# Side-chain replacements in a minibinder against ClpC1

The target was ClpC1, an ATP-binding subunit of the ATP-dependent Clp protease.

Target sequence: MFERFTRDAREAVVGAQQVARETRSATIDTRHLLVSLVDGGGPVPDMLRSAGLRPDDVSARARRSLTSGEPLDADALAAVGVDLAEVRRQTDQVFGAGALDRAGRRPSRRGGHVPFARDAKKALELALREAVRLHDKGIGTRHLLLGLLRADSPGGRVLETALHDAGTDVPALRAAVERPDAA

Starting minibinder sequence: SERERLEAEFARLIARIGELANRGLSDADFDEVYALMFQLVQVGERYAATFPGRDPEEVYDRLSDQFYD

Backbone model:
């Protein structure tokens, strides 16, 4: 009777798994979901444009956050006696230059599943609450976007920063997201 | 107590949703997750109703945050 998750919403949630593998993340959080929503085939890119954002900029911001959040501070590590350059050199010496980067892109033997972090699970719950509030029949990609904004989440913070830099705000984005399927 | 029973049910539903989300989501898994999430929202709303004089959305959100921490 109802499509509980739309096809695009299912693809976005599943696609967040691939984003986590590409970024070598230990968990899927709302930044991976945001990348999947923006890069996917659903209406989210157009909603972002309506709110004054560039989808490519939002995706790039989320990806930078995912990769820069993992780097260890070499100065702090030197203070405790860890030499990141030596660790990297030894890895390259054993496996060849760039092997570490390529290893992070391969599926694991265990099927490549990365668990969902706390904020991503909360965003899924909140997406349902947004769909109910809007009187929608099921969960679409717009509800996933609203959920991650509401979840006080890393992906929501990426969006908030992008909105601020574009001279707009979260209420403007919510208005764009809530109007596209009024019929 | 009613509150304690509803908290336990909320926690149980969150744990089951997490299991499905963490194992890769087939179409059947998405349908099950949806049904569990619908029950979760209803349990949370009933829990909020046990706090007269409080904003139900605030109580719900605090309960939800408790089990995602």
């Amino acid at each position: 009777m109802f499509e509980r998750f739309t096809r695009d919403a299912r693809e976005a949630v599943v696609g967040a798994q691939q984003v986590a593998r590409e970024t070598r993340s230990a968990t899927i959080d709302t930044r991976h979901l945001l990348v999947s929503l923006v890069d996917g085939g659903g209406p989210v890119p157009d909603m972002l444009r309506s709110a004054g954002l560039r989808p490519d900029d939002v995706s790039a911001r989320a990806r930078r956050s995912l990769t820069s959040g993992e780097p260890l501070d070499a100065d702090a590590l030197a203070a405790v006696g860890v030499d990141l350059a030596e660790v990297r050199r030894q890895t390259d010496q054993v496996f060849g230059a760039g092997a570490l980067d390529r290893a992070g892109r391969r599926p694991s033997r265990r099927g490549g599943h990365v668990p969902f972090a706390r904020d991503a699970k909360k965003a899924l719950e909140l997406a349902l609450r947004e769909a109910v509030r809007l009187h929608d029949k099921g969960i679409g990609t717009r509800h996933l976007l609203l959920g991650l904004l509401r979840a006080d989440s890393p992906g929501g913070r990426v969006l908030e920063t992008a909105l601020h830099d574009a001279g707009t705000d979260v209420p403007a984005l919510r208005a764009a997201v809530e109007r596209p399927d009024a019929a | 107590s009613e509150r304690e029973r509803l908290e336990a049910e909320f926690a149980r539903l969150i744990a089951r949703i997490g299991e499905l989300a963490n194992r890769g989501l087939s179409d059947a898994d998405f349908d099950e997750v949806y049904a569990l999430m619908f029950q979760l929202v209803q349990v949370g709303e009933r829990y909020a109703a046990t706090f007269p004089g409080r904003d139900p959305e605030e109580v719900y959100d605090r309960l939800s945050d408790q089990f995602y921490d």

All structures and binding outcomes described here were computed, and none was measured.

1. In the computational screen, R23Y+F30I was predicted to weaken binding greatly. In the starting design, which served as the baseline, F30 on the binder's second helix lay against target residues F5, R10, V13 and V14, while the binder's loop residue R23 only grazed target H113. The variant could not be placed reliably on the target. A smaller, branched isoleucine may have covered the nonpolar patch less well than the phenyl ring, but this step did not separate the two replacements. Neither was kept.

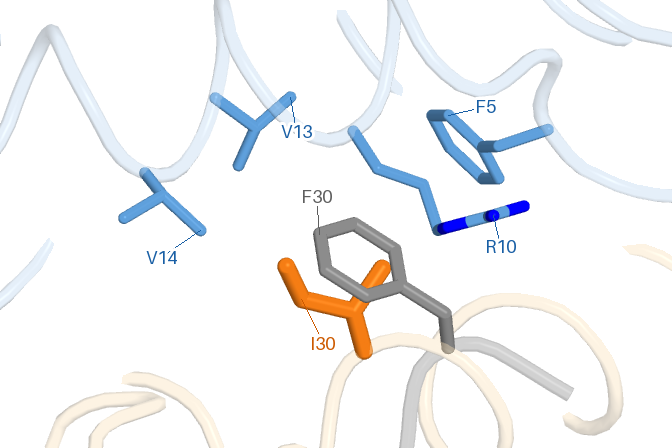
Close-up of F30I, with the old side chain in gray, the new one in orange and target residues F5, R10, V13 and V14 in blue. Only one of the repeated predictions is pictured each time, with dashes for its possible hydrogen bonds; only those that persist from model to model count as bonds in the text.

2. Relative to the baseline, F30H+Y68K was predicted to disfavor complex formation strongly. Binder Y68, in the loop after the third helix, had rested against target R118, K121 and K122 and formed a hydrogen bond with E125. No dependable model of the new complex emerged. Histidine would have brought polarity to the nonpolar patch at position 30, and lysine a positive charge among three basic target residues. Either could have been responsible, and the baseline stood.

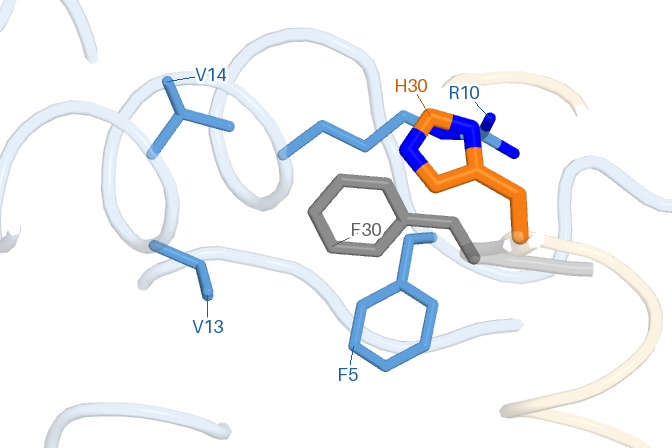
F30H, superimposed on the baseline pose, with target F5, R10, V13 and V14.

3. For Y60L, the computed verdict was a roughly equivalent binder. Y60, on the binder's third helix, had contacted target E125 and R129 and made a hydrogen bond to E125. Leucine retained only the contact with R129. The ring and its hydroxyl therefore appeared to contribute little on balance, perhaps because a polar group at a protein surface can bond to water almost as well as to a partner. The baseline kept tyrosine.

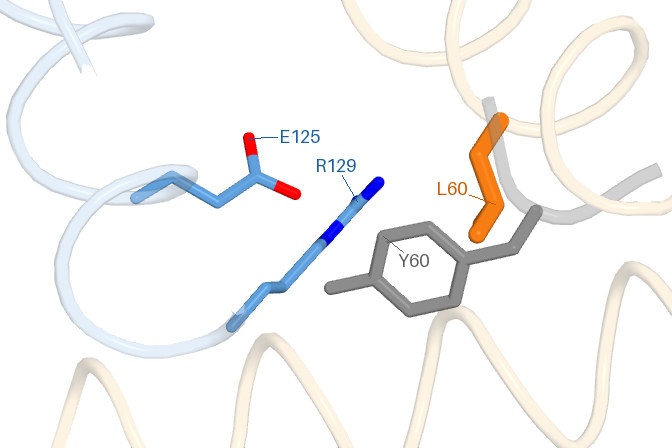
Y60L beside target E125 and R129.

4. According to the prediction, the F38K variant bound the target better than the baseline. At this position on the binder's second helix, both side chains made only glancing contact with target L128, so the contacts did not explain the gain. One possibility was that a flexible, readily hydrated lysine suited the margin of the interface better than a ring that buried little against the target. F38K was carried forward.

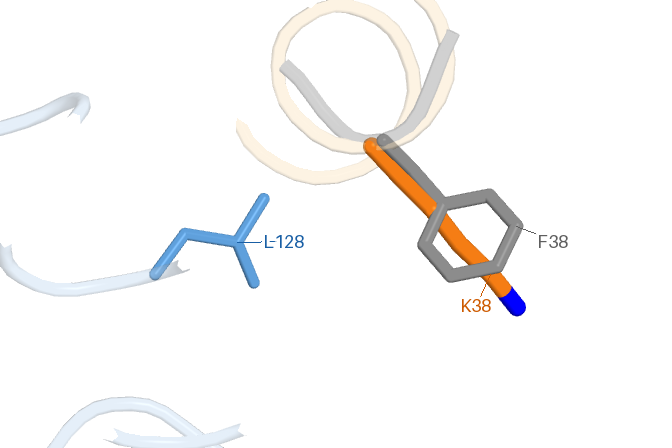
F38K beside target L128.

5. Modelled engagement of the target intensified with M37L+S64R. On the binder's second helix, L37 preserved methionine's contacts with target F5 and L124 and exchanged L128 for E125. On the third helix, S64 had formed a hydrogen bond with target E125; the longer arginine made a salt bridge to it and lay along K122, E125 and L126, although close to the like charge of R129. Elsewhere, the backbone of binder A21 gained a hydrogen bond to target Q17, binder D31 and E45 paired with target R4 and R129, respectively, and binder D61 lost its bridge to R129. A more rigid nonpolar side chain and a new charge pair were both plausible contributors, and the two replacements entered the baseline together.

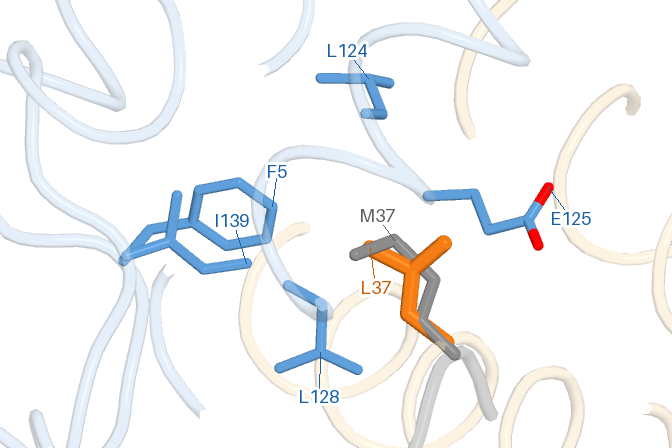
M37L among target F5, L124, E125, L128 and I139.

6. With Y34E+K38Y, predicted binding came out far weaker than for the baseline. Y34, on the binder's second helix, had spanned target E3, R4, F5, L128 and I139. Glutamate formed salt bridges with R4 and R10 and a hydrogen bond to the F5 backbone, but no longer reached L128 or I139. Binder K38 had by now settled against target L128, whereas Y38 met M1 instead, and binder V33 lost its contact with target F5. The new polar bonds apparently could not repay the lost nonpolar packing, though the share of each replacement was unresolved. Both were discarded.

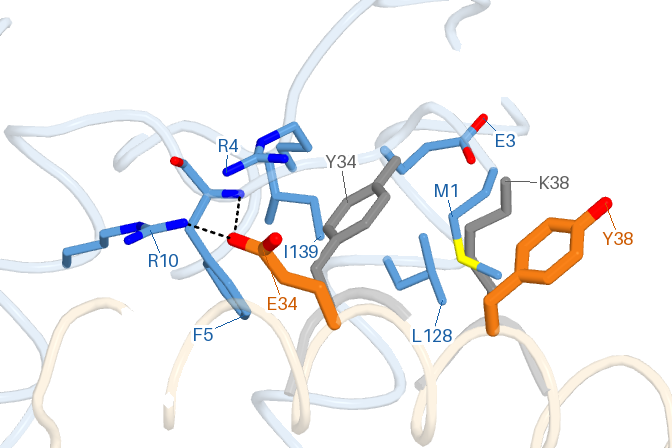
Y34E+K38Y with target M1, E3, R4, F5, R10, L128 and I139.

7. In the screen, F30L was predicted to weaken binding severely. The contacts of binder F30 with target F5, R10, V13 and V14 gave way to an uncertain placement of the whole binder. Because this replacement was made alone, it isolated the importance of position 30. Leucine is also hydrophobic, which suggested that the site required the size and flat face of the phenyl ring as well as its nonpolar character. F30 was retained.

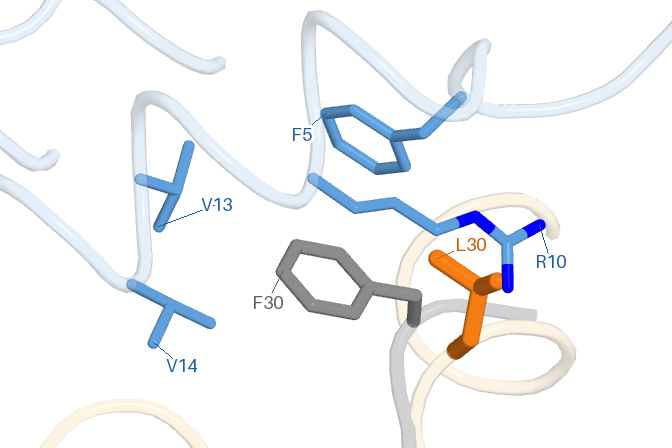
F30L, overlaid on the baseline pose, with target F5, R10, V13 and V14.

8. Compared with the baseline, G18Q+Y34V seemed in the model to disfavor complex formation greatly. G18, on the binder's first helix, had only brushed target K121, while Y34 had linked the target's N-terminal loop with L128 and I139. The variant had no well-defined bound arrangement. Valine was probably too short to span that surface, and its branching is unfavorable in helices, but crowding by the added glutamine could not be excluded. The baseline was unchanged.

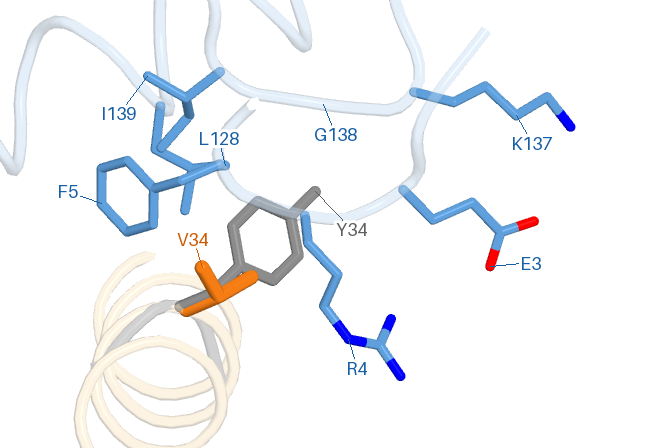
Y34V, superimposed on the baseline pose, with target E3, R4, F5, L128, K137, G138 and I139.

9. The computed verdict on F30P was a severely impaired binder. No trustworthy position on the target was found, so new contacts could not be assigned. Proline removed the ring that had covered target F5, R10, V13 and V14. It also lacks the amide hydrogen used in helical hydrogen bonding and may have distorted the binder's second helix, although step 7 suggested that losing the ring was damaging enough. Proline was not adopted.

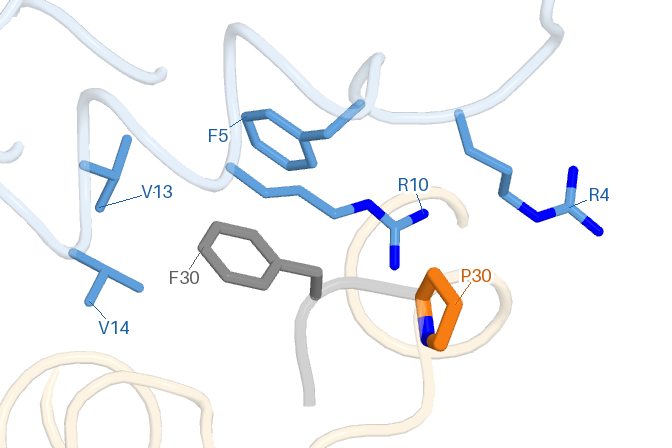
F30P, overlaid on the baseline pose, with target R4, F5, R10, V13 and V14.

10. According to the prediction, N22W+L40Y bound the target worse than the baseline. N22, at the end of the binder's first helix, had touched target P115 and made a hydrogen bond to the F116 backbone. Tryptophan kept P115 and reached R109 and R110, but gave up that bond. On the second helix, Y40 lay against target E125 as leucine had. Binder Y34 gained a hydrogen bond to target E3, but binder E45 and E57 lost their bridges to target R129, and binder Y60 its bond to E125. The added bulk may have disturbed these polar pairings. Neither replacement was kept.

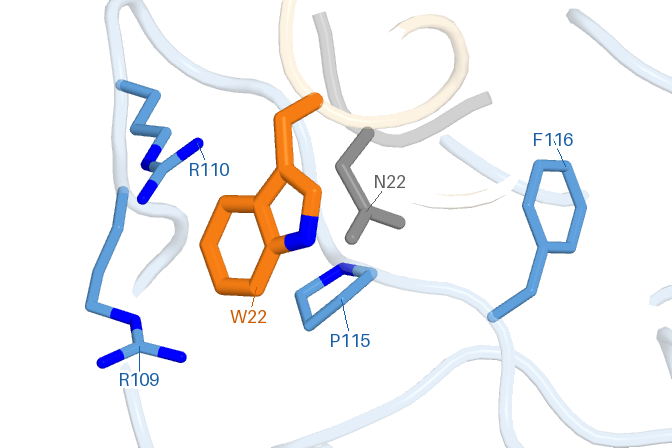
N22W with target R109, R110, P115 and F116.

11. Predicted engagement of the target waned sharply with F30Q+L37A. Binder F30 and L37, two turns apart on the second helix, had both pressed against target F5, with L37 also meeting L124 and E125. The variant yielded no credible complex. A polar amide and a small methyl group presumably stripped much of the nonpolar surface from this helical face. Given the sensitivity of position 30, nothing could be concluded about L37A alone, and the baseline stood.

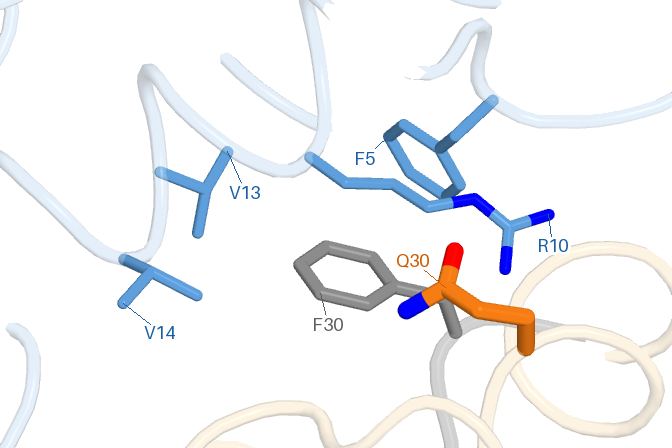
F30Q, superimposed on the baseline pose, with target F5, R10, V13 and V14.

12. With R23E, computed binding came out weaker than for the baseline. Both side chains in this binder loop merely skimmed target H113, so direct contacts offered no explanation. Binder L25 gained contact with target F116, but binder N22 lost its bond to the F116 backbone, E45 its bridge to target R129, and Y68 its contact with target R118. Reversing the charge may have shifted the loop and altered how the binder was seated. R23 was retained.

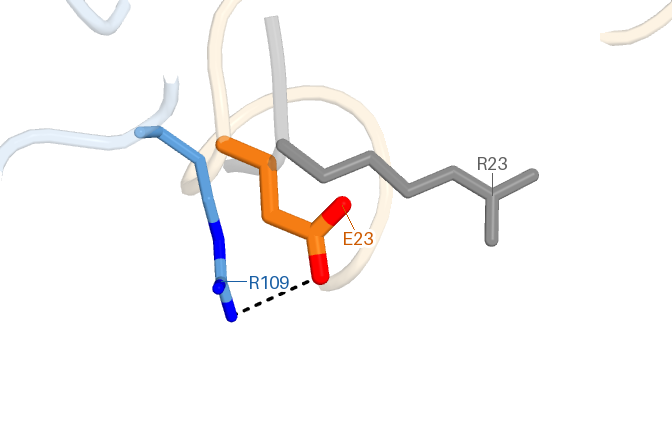
R23E near target R109, with the previous binder overlaid on the new pose.

13. In the screen, L40Y alone was predicted to weaken binding. Tyrosine maintained leucine's contact with target E125 and added a hydrogen bond to it. However, binder A21 and N22 lost their hydrogen bonds to target Q17 and F116, and binder L37 parted from target L124. The larger ring seemed to gain a local bond at the expense of the wider fit. This replacement could thus have accounted for the outcome of step 10, leaving the effect of N22W uncertain. The baseline kept leucine.

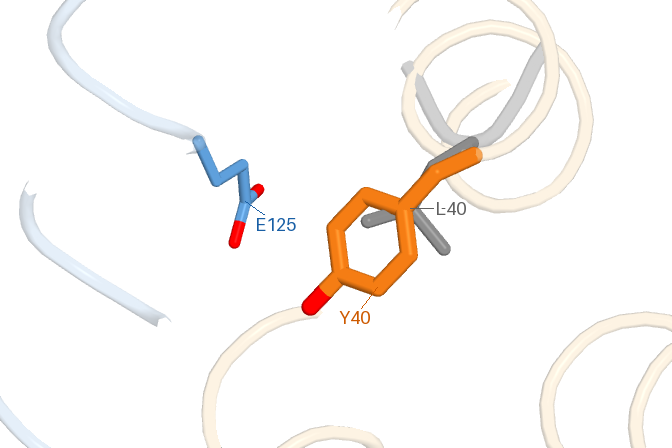
L40Y beside target E125.

14. Relative to the baseline, N22T+D27W was predicted to disfavor complex formation strongly. D27, near the start of the binder's second helix, had formed salt bridges with target R7 and R10, and its backbone had made a hydrogen bond to R10. The variant's bound geometry remained undetermined. Tryptophan offered those arginines no countercharge, and the shorter threonine may have failed to reach the target F116 backbone as N22 had. The two effects were not separable, and neither replacement was carried forward.

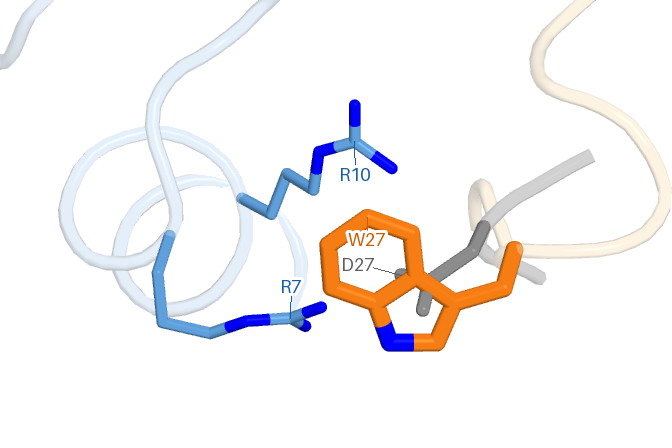
D27W, superimposed on the baseline pose, with target R7 and R10.

15. For G24Q, the predicted verdict was an approximately equivalent binder. G24, in the loop between the binder's first two helices, had been in marginal contact with target Q17 and H113. Glutamine found no persistent partner, although the backbone of neighboring R23 gained a hydrogen bond to Q17. The new side chain probably faced solvent, where it cost and contributed little. Glycine remained in the baseline.

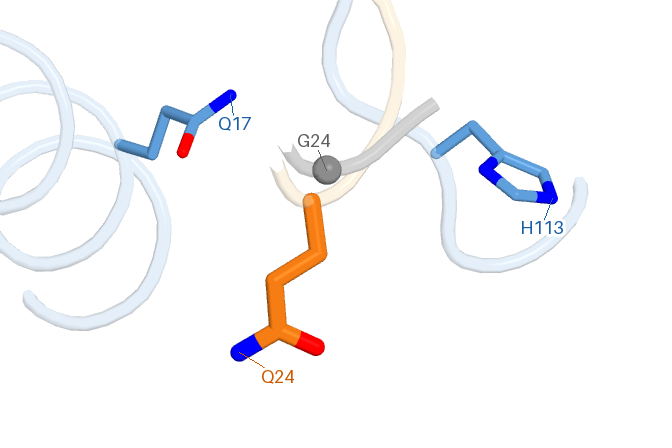
G24Q with target Q17 and H113.

16. According to the model, the R64Y variant bound the target worse than the baseline. Tyrosine lay against target R118, K122 and E125, but lost L126 and replaced arginine's salt bridge to E125 with a hydrogen bond. Binder N22, D31 and E57 also lost their polar links to target F116, R4 and R129, respectively. Since the original serine had likewise offered E125 only a neutral partner, the result suggested that positive charge was useful here despite the basic residues nearby. R64 was retained.

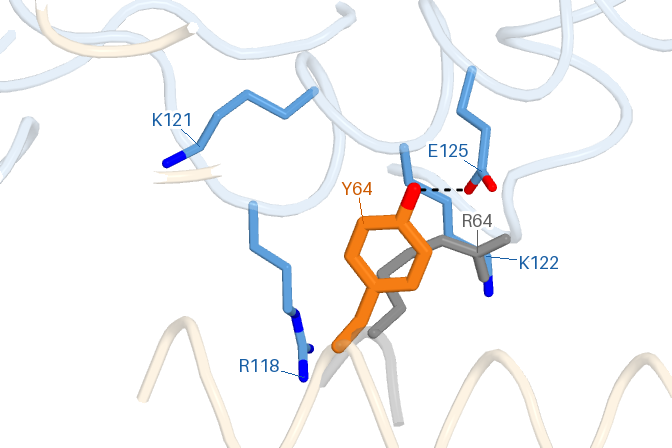
R64Y with target R118, K121, K122 and E125, the previous binder overlaid on the new pose.

17. With A21L, predicted binding came out far stronger than for the baseline. A21, on the binder's first helix, had touched target F116 and made a hydrogen bond to Q17 through its backbone. Leucine preserved both interactions and extended to target L124, which binder L37 also contacted. It probably filled space that the methyl group had left vacant, joining the first helix to the nonpolar surface already buried by the second. A21L was accepted.

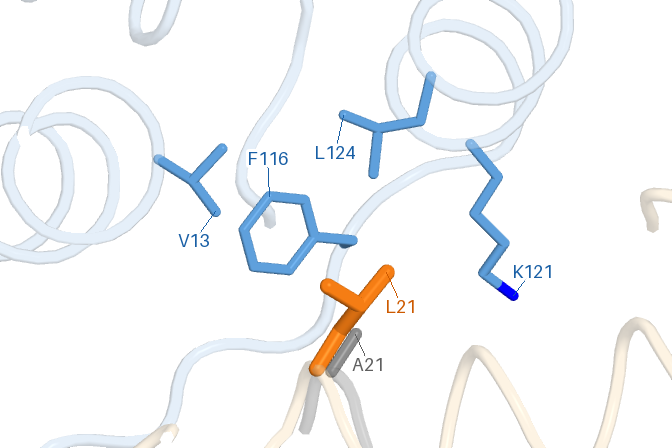
A21L among target V13, F116, K121 and L124.

The best design of the series carried A21L+M37L+F38K+S64R and was predicted to bind far better than the starting design, with a confidently modelled interface.

Final sequence: SERERLEAEFARLIARIGELLNRGLSDADFDEVYALLKQLVQVGERYAATFPGRDPEEVYDRLRDQFYD

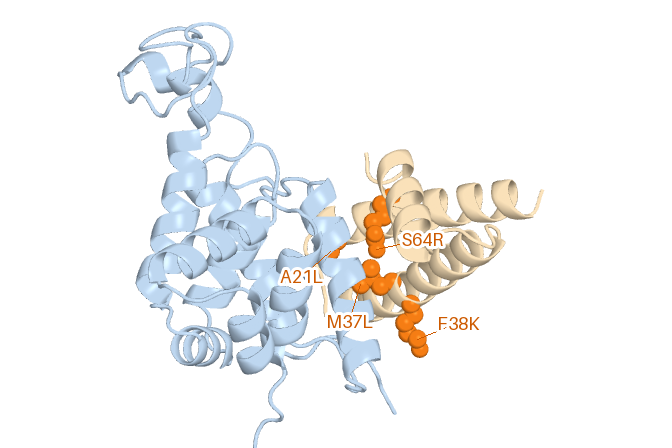
The whole final complex, with the target in pale blue, the binder in pale orange and the side chains that differ from the start as orange spheres.

The predictions favored a binder that covered the target's nonpolar surface with closely fitted side chains. Phenylalanine at binder position 30 lay over target F5, V13 and V14, and leucine at 21 spanned F116 and L124; single replacements supported both choices. Tyrosine at 34, reaching target L128 and I139, and leucine at 37, against F5 and L124, completed this core, although their evidence came from paired replacements.

Around the core, the favored design matched the target's charges. Binder D27 and D31 faced target R10, E45 and E57 faced R129, and D61 and D65 faced K122 and R118. Arginine was preferred at 64, opposite target E125, and lysine at 38, which paired with target E3 in the final model. Binder N22 and Y68 supplied hydrogen bonds to the target F116 backbone and E125, though neither was varied alone. Leucine at 60 and glutamine at 24 were tolerated without benefit. The predictions argued against smaller or more polar residues at 30 and probably 34, tyrosine at 40 or 64, and glutamate at 23. An added hydrogen bond or salt bridge did not improve predicted binding when the nonpolar core lost its fit.